Designing a minibinder against RuvA

The target is the Holliday junction DNA helicase RuvA C-terminal domain-containing protein from Flavobacteriales.

Target sequence: MGAKTAQRIIVDLQDKLGKSSDVKISAVVNNKVKDETLSALTMLGFNKNQAEKTVVKILKSNPEINVEQAIKEALKLL

Starting binder: MTEEEDRVSKFVKAFLDFIEKYRKNKGGGGSEEIEELAREFVEVVYRKIEQGNADEVLDALSKLLARFVRIISKEK

The predicted pose of the binder on its target:
Amino acid sequence: MGAKTAQRIIVDLQDKLGKSSDVKISAVVNNKVKDETLSALTMLGFNKNQAEKTVVKILKSNPEINVEQAIKEALKLL
Amino acid sequence: MTEEEDRVSKFVKAFLDFIEKYRKNKGGGGSEEIEELAREFVEVVYRKIEQGNADEVLDALSKLLARFVRIISKEK
């Protein structure tokens, strides 16, 4: 079920009304990619804080990256 | 053996160790999805050892890791 399309998150951010770009929606999507990528890295035994720092850097550089590519890029950097 | 291949080998071993640990926690009766994933992983490792292409192993490993995360999330 696509509960994330319920737009409740957008309402919670309404104090940034109208001025915002699409950053808020991108942040929600990146959060999922970040979480899944971080899970994969911690399964391999990487330090959680170091892995998170690397994943955040990757997402800043390529906000459209998917989980598979994010994992690959993180493994190249770690 | 190159340093890149050595590092990829460590990632492969870590993933295999985690899969085995996960299967043990489920009483040795992991889902068919996990068994299929494990077989595909072994095939990828054997093929890439013969070719010596660490980047292709890393690419395949990344895809398999993503699949494993999805399986675990569903089983929770």

Every structure and binding outcome here is computed rather than measured.

1. We begin with Arg7Gln/Ala66Asp/Val69Glu, and predicted binding is far weaker than for the starting design, our first reference. There, Arg7 on binder helix 1 hydrogen-bonds to the target backbone, while on helix 3, Ala66 meets target Glu68 and Val69 meets target Glu36, Ser39, Ala40 and Met43. The variant has no reliable placement, plausibly because its new acids face target glutamates.

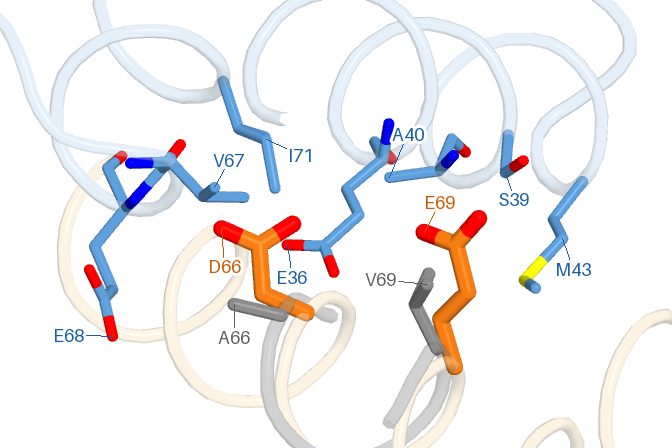
Val69Glu and Ala66Asp overlaid on the reference pose, with old side chains gray, new ones orange, and target residues, including Glu36 and Glu68, blue. In every panel, a dashed line is a polar contact in that particular model; the text goes by what most predictions agree on, which may be fewer bonds.

2. Phe15Val/Leu65Phe underperforms badly in silico. Phe15 on helix 1 normally touches target Leu44, and Leu65 on helix 3 fits among target Ala40, Leu44 and Ile71. No convincing complex forms, although both replacements are hydrophobic, so size and shape probably matter.

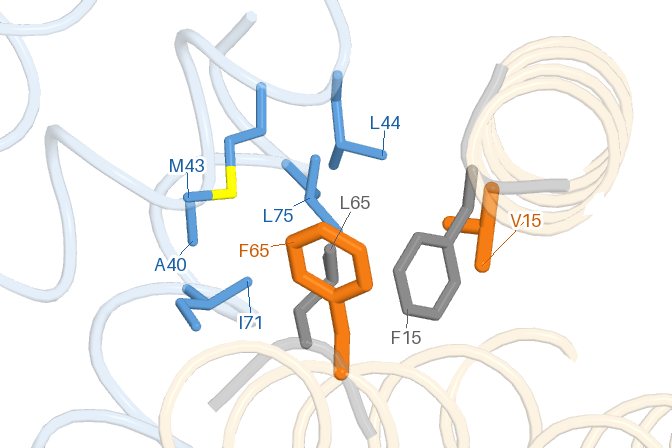
Leu65Phe and Phe15Val near target Ala40, Leu44 and Ile71.

3. Met1Ser/Phe11Tyr/Val42Gly is predicted to boost binding and becomes the reference. On helix 1, Tyr11 keeps the old ring's contacts with target Phe46 and Leu75 and adds a hydrogen bond to the Leu75 backbone. Binder positions 1 and 42 make no steady target contact, so the new hydroxyl is a likely contributor, though this step does not isolate it.

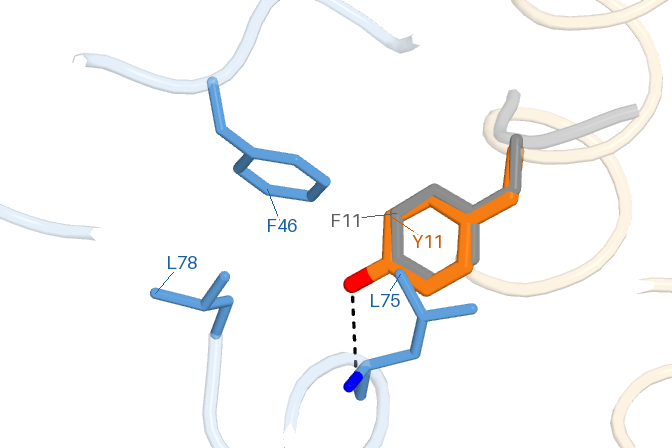
Phe11Tyr beside target Phe46, Leu75 and Leu78.

4. With Tyr11Arg/Phe68Leu/Arg70Phe, predicted binding is about the same, and the reference stays. Arg11 retains the tyrosine's contacts and also bonds to the backbone of target Leu78. On helix 3, Leu68 still touches target Met43, but Phe70 gives up a salt bridge to target Glu68. Gain and loss may cancel.

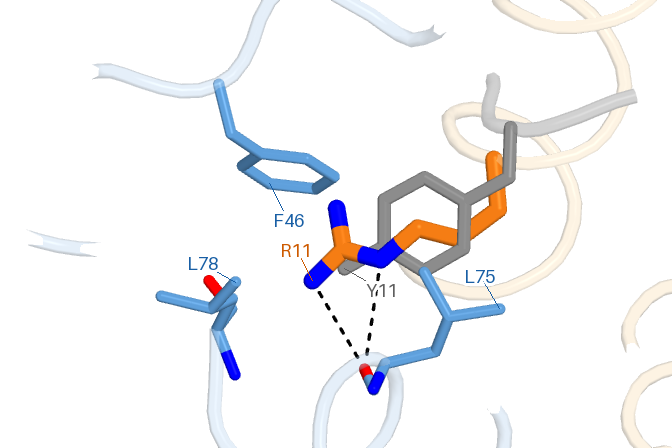
Tyr11Arg with target Phe46, Leu75 and Leu78.

5. Asp59Ala/Ser62Asp is far inferior by the score. Both original helix 3 residues hold target Lys72, Asp59 through a salt bridge and Ser62 through a hydrogen bond to its backbone. The variant cannot be placed reliably, perhaps because it removes a paired charge and puts another in a tight spot beside target Ile71.

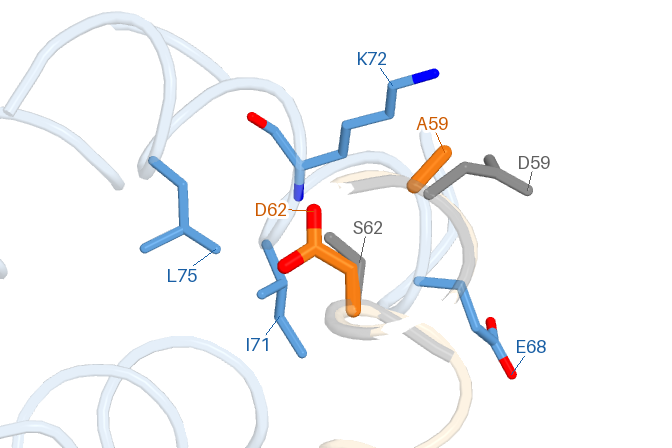
Ser62Asp and Asp59Ala overlaid on the reference pose near target Ile71 and Lys72.

6. Tyr11Trp/Val44Glu leaves predicted binding essentially unchanged and is not kept. Trp11 loses the hydrogen bond to target Leu75 but spreads onto target Leu44, while binder position 44, on helix 2, has no steady partner on the target. Extra hydrophobic contact may offset the lost bond.

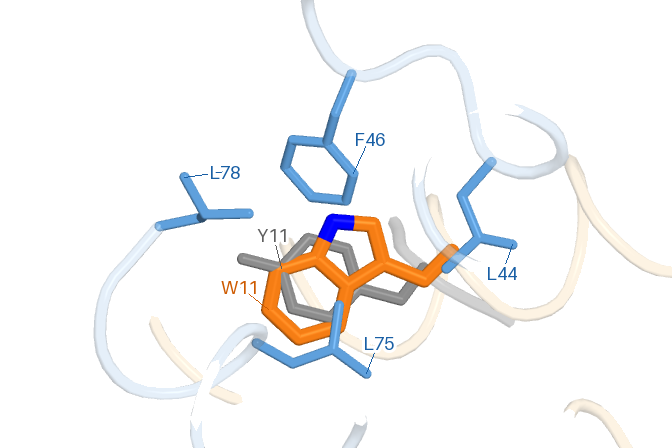
Tyr11Trp among target Leu44, Phe46 and Leu75.

7. Ser62Trp/Lys63Arg is predicted to diminish binding sharply. In the reference, Ser62 lies against target Ile71 and Lys72, and Lys63 against target Glu68. The variant's arrangement is uncertain. Since arginine preserves the charge, crowding by tryptophan is the likelier cause.

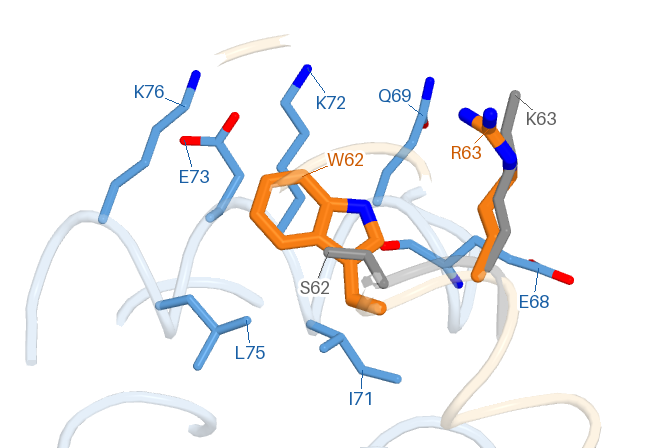
Ser62Trp and Lys63Arg overlaid on the reference pose near target Glu68, Ile71 and Lys72.

8. For Asp55Gly/Ala66Asp, predicted binding is much weaker. Glycine removes the helix 3 carboxylate that pairs with target Lys72, and an acid again replaces the alanine facing target Glu68. No dependable complex emerges, which fits the repulsion suspected in step 1, though either change could be responsible.

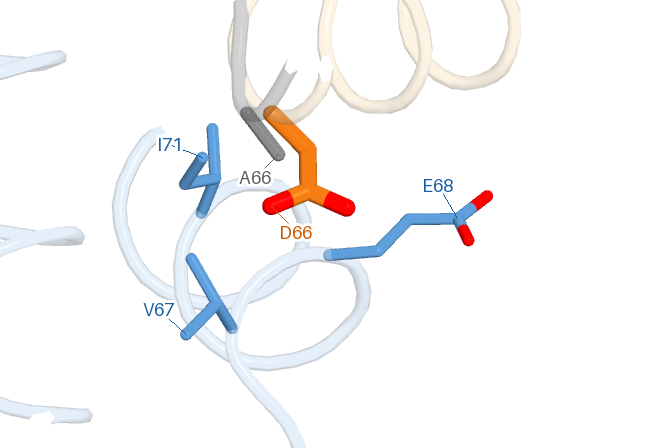
Ala66Asp beside target Val67, Glu68 and Ile71.

9. Phe15Asn/Asp59Met/Phe68Leu underperforms by a wide margin in silico. The original residues contact target Leu44, Lys72 and Met43, respectively, and the variant finds no trustworthy fit. Leu68 appears tolerated in step 4, so suspicion falls on losing Asp59's charge or making position 15 polar.

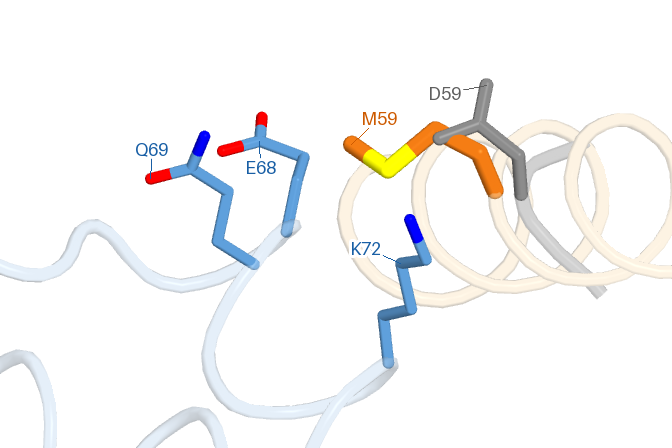
Asp59Met near target Glu68, Gln69 and Lys72.

10. Arg7Gly/Leu58Tyr is inferior by the score. Gly7 loses the arginine's hydrogen bonds to the backbone of target Leu75 and Lys76. On helix 3, Tyr58 keeps target Lys72 and Leu75 but lets go of Lys76, and binder Ser62 loses its hydrogen bond. The larger ring may disturb how this helix sits.

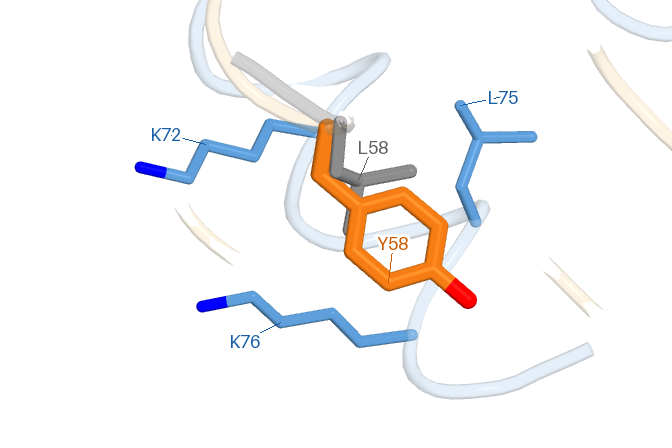
Leu58Tyr with target Lys72, Leu75 and Lys76.

11. Predicted binding is far weaker with Arg7Phe/Phe15Met/Phe18Met, all on helix 1. Phe7 rests on target Leu75 without the arginine's hydrogen bonds, and Met15 only grazes target Leu44. Met18 keeps contact with target Met43, but binder Val69 loses it. Several small losses may add up.

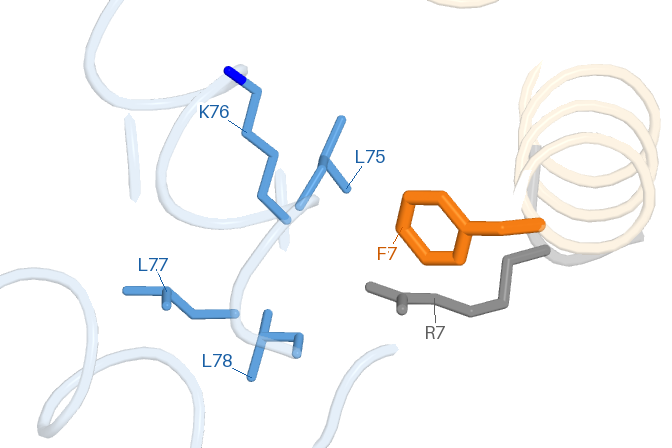
Arg7Phe alongside target Leu75 through Leu78.

12. Ser62Asn/Leu65Val is predicted to diminish binding greatly. With no reliable complex to inspect, we reason from the reference: asparagine may crowd the spot beside target Ile71 and Lys72, while valine, shorter and less suited to a helix, may fall short of target Ala40 and Leu44.

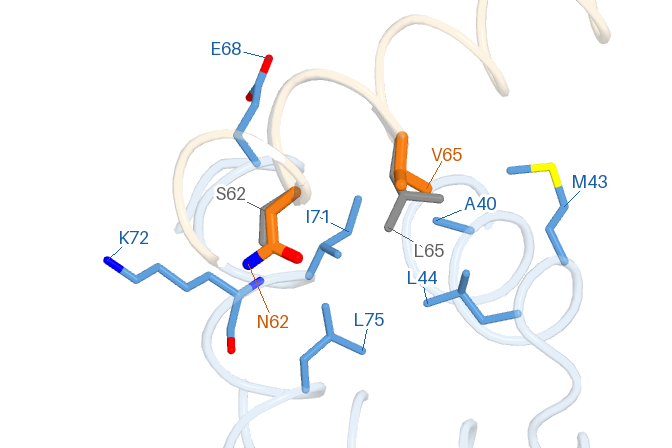
Leu65Val and Ser62Asn overlaid on the reference pose near target Ala40, Leu44, Ile71 and Lys72.

13. Arg7Lys/Ser73Lys outperforms the reference in silico, and both changes carry forward. Lys7 keeps the hydrogen bond to the backbone of target Lys76 but drops the one to Leu75. On helix 3, Lys73 forms a salt bridge with target Glu36, where serine had no steady contact. That charge pairing may explain the gain, though neither change is tested alone.

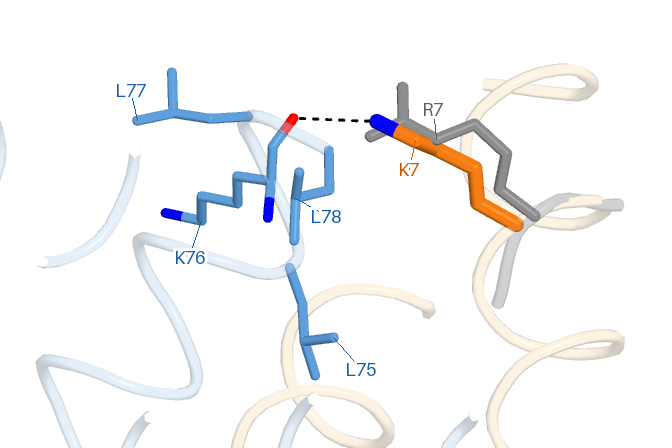
Arg7Lys alongside target Leu75 through Leu78.

14. Ala14Gly/Leu61Met/Arg70Pro proves far inferior by the score. In the reference, Ala14 touches target Leu44, Leu61 brushes target Leu75, and Arg70 pairs with target Glu36 and Glu68. The variant has no convincing placement. Proline removes that charge and probably distorts helix 3, while glycine may loosen helix 1.

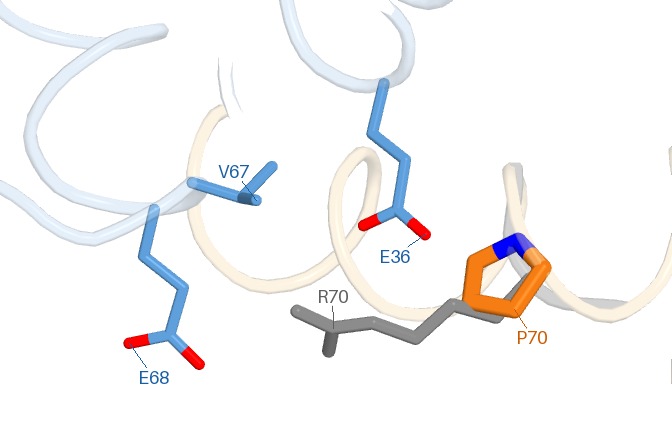
Arg70Pro near target Glu36, Val67 and Glu68.

15. Ala14Ile/Phe68Tyr underperforms heavily in silico. Both positions keep their target partners, Leu44 and Met43, and binder Phe18 and Leu61 even gain contacts. However, Lys7 loses its hydrogen bond, and Tyr11 no longer nestles against target Phe46 and Leu75. The bulkier isoleucine may be levering helix 1 out of position.

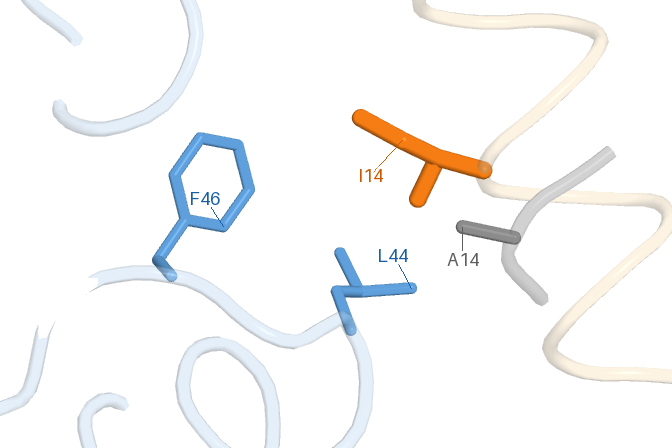
Ala14Ile beside target Leu44 and Phe46.

16. With Phe18Leu/Glu36Arg, predicted binding is stronger, giving us a new reference. Leu18 touches target Met43 as the phenylalanine did, and binder position 36, on helix 2, makes no steady target contact before or after. Binder Ala14 and Phe15 actually lose target Leu44, and Leu65 loses target Ile71. The contacts do not explain this gain.

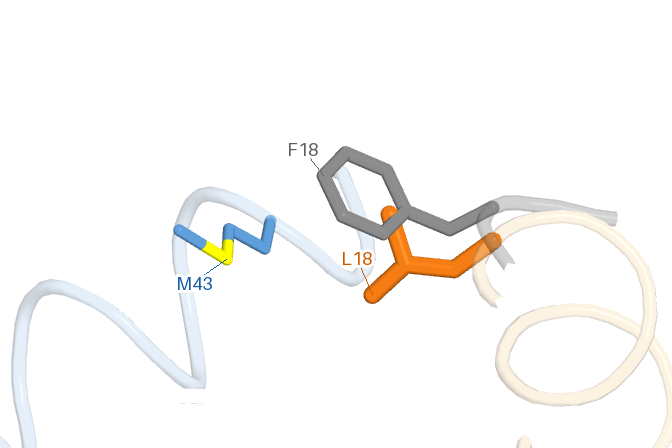
Phe18Leu next to target Met43.

17. Val8Ala/Arg23Ala/Gln51Asp is predicted to diminish binding and is set aside. None of these positions on helices 1 and 2 steadily touches the target in either design. Yet Tyr11 loses its hydrogen bond to target Leu75, and Leu58 its contact with target Lys76, suggesting an indirect effect on the binder's shape or seating.

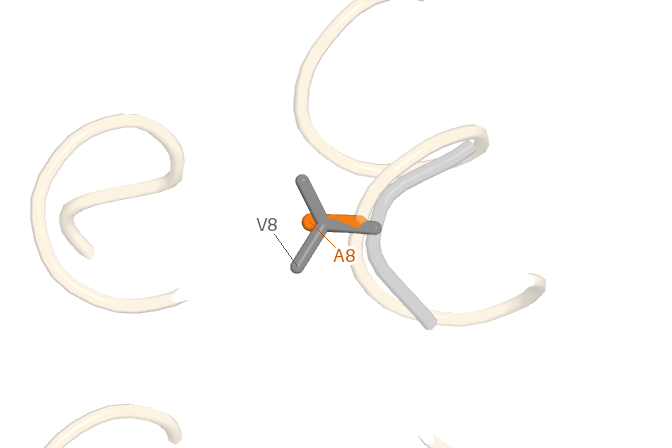
Val8Ala, with no target residue close enough to draw.

The best design comes from step 16 and carries Met1Ser/Arg7Lys/Phe11Tyr/Phe18Leu/Glu36Arg/Val42Gly/Ser73Lys. Its predicted binding is far stronger than the starting design's, and its interface is modelled with confidence.

Final binder: STEEEDKVSKYVKAFLDLIEKYRKNKGGGGSEEIERLAREFGEVVYRKIEQGNADEVLDALSKLLARFVRIIKKEK

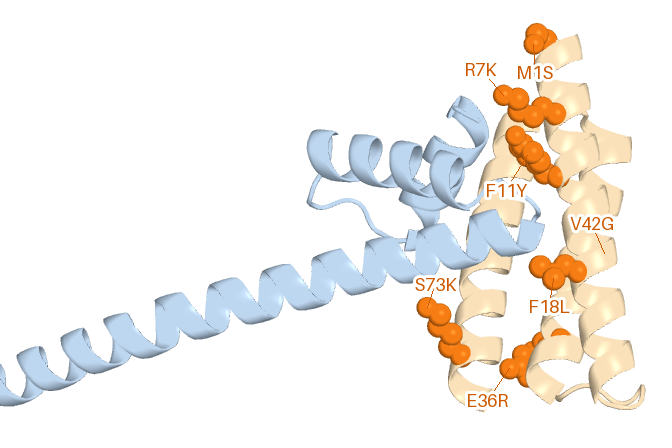
The final complex, with the target pale blue, the binder pale orange, and side chains that differ from the start as orange spheres.

What does this target want from a binder? The predictions favor hydrophobic cover flanked by matching charges, mostly supplied by helix 3. Binder Leu58 lies on target Lys72, Leu75 and Lys76, Leu65 on target Ala40 and Leu44, Phe68 on target Met43, and Val69 on target Ser39 and Ala40. Small residues appear to suit binder positions 62 and 66, with Ser62 also bonding to the target backbone. At one end, acidic Asp55 and Asp59 pair with target Lys72, and at the other, basic Arg70 pairs with target Glu36 and Glu68. Binder Lys73 may help too, although its salt bridge is not among the final contacts.

On helix 1, the predictions favor side chains that can donate hydrogen bonds to the target backbone at Leu75 and Lys76. Binder Lys7 and Tyr11 do this, and the tyrosine also covers target Phe46. Arginine and tryptophan appear tolerated at position 11, and leucine suffices at position 18 against target Met43.

The predictions disfavor variants that put acids at binder positions 62, 66 or 69, remove them from 55 or 59, enlarge Ala14 or Ser62, reshape Phe15, Leu58 or Leu65, strip the charge from position 7, or put proline in helix 3. Because every step combines changes, these are inferred tendencies rather than rules for single residues.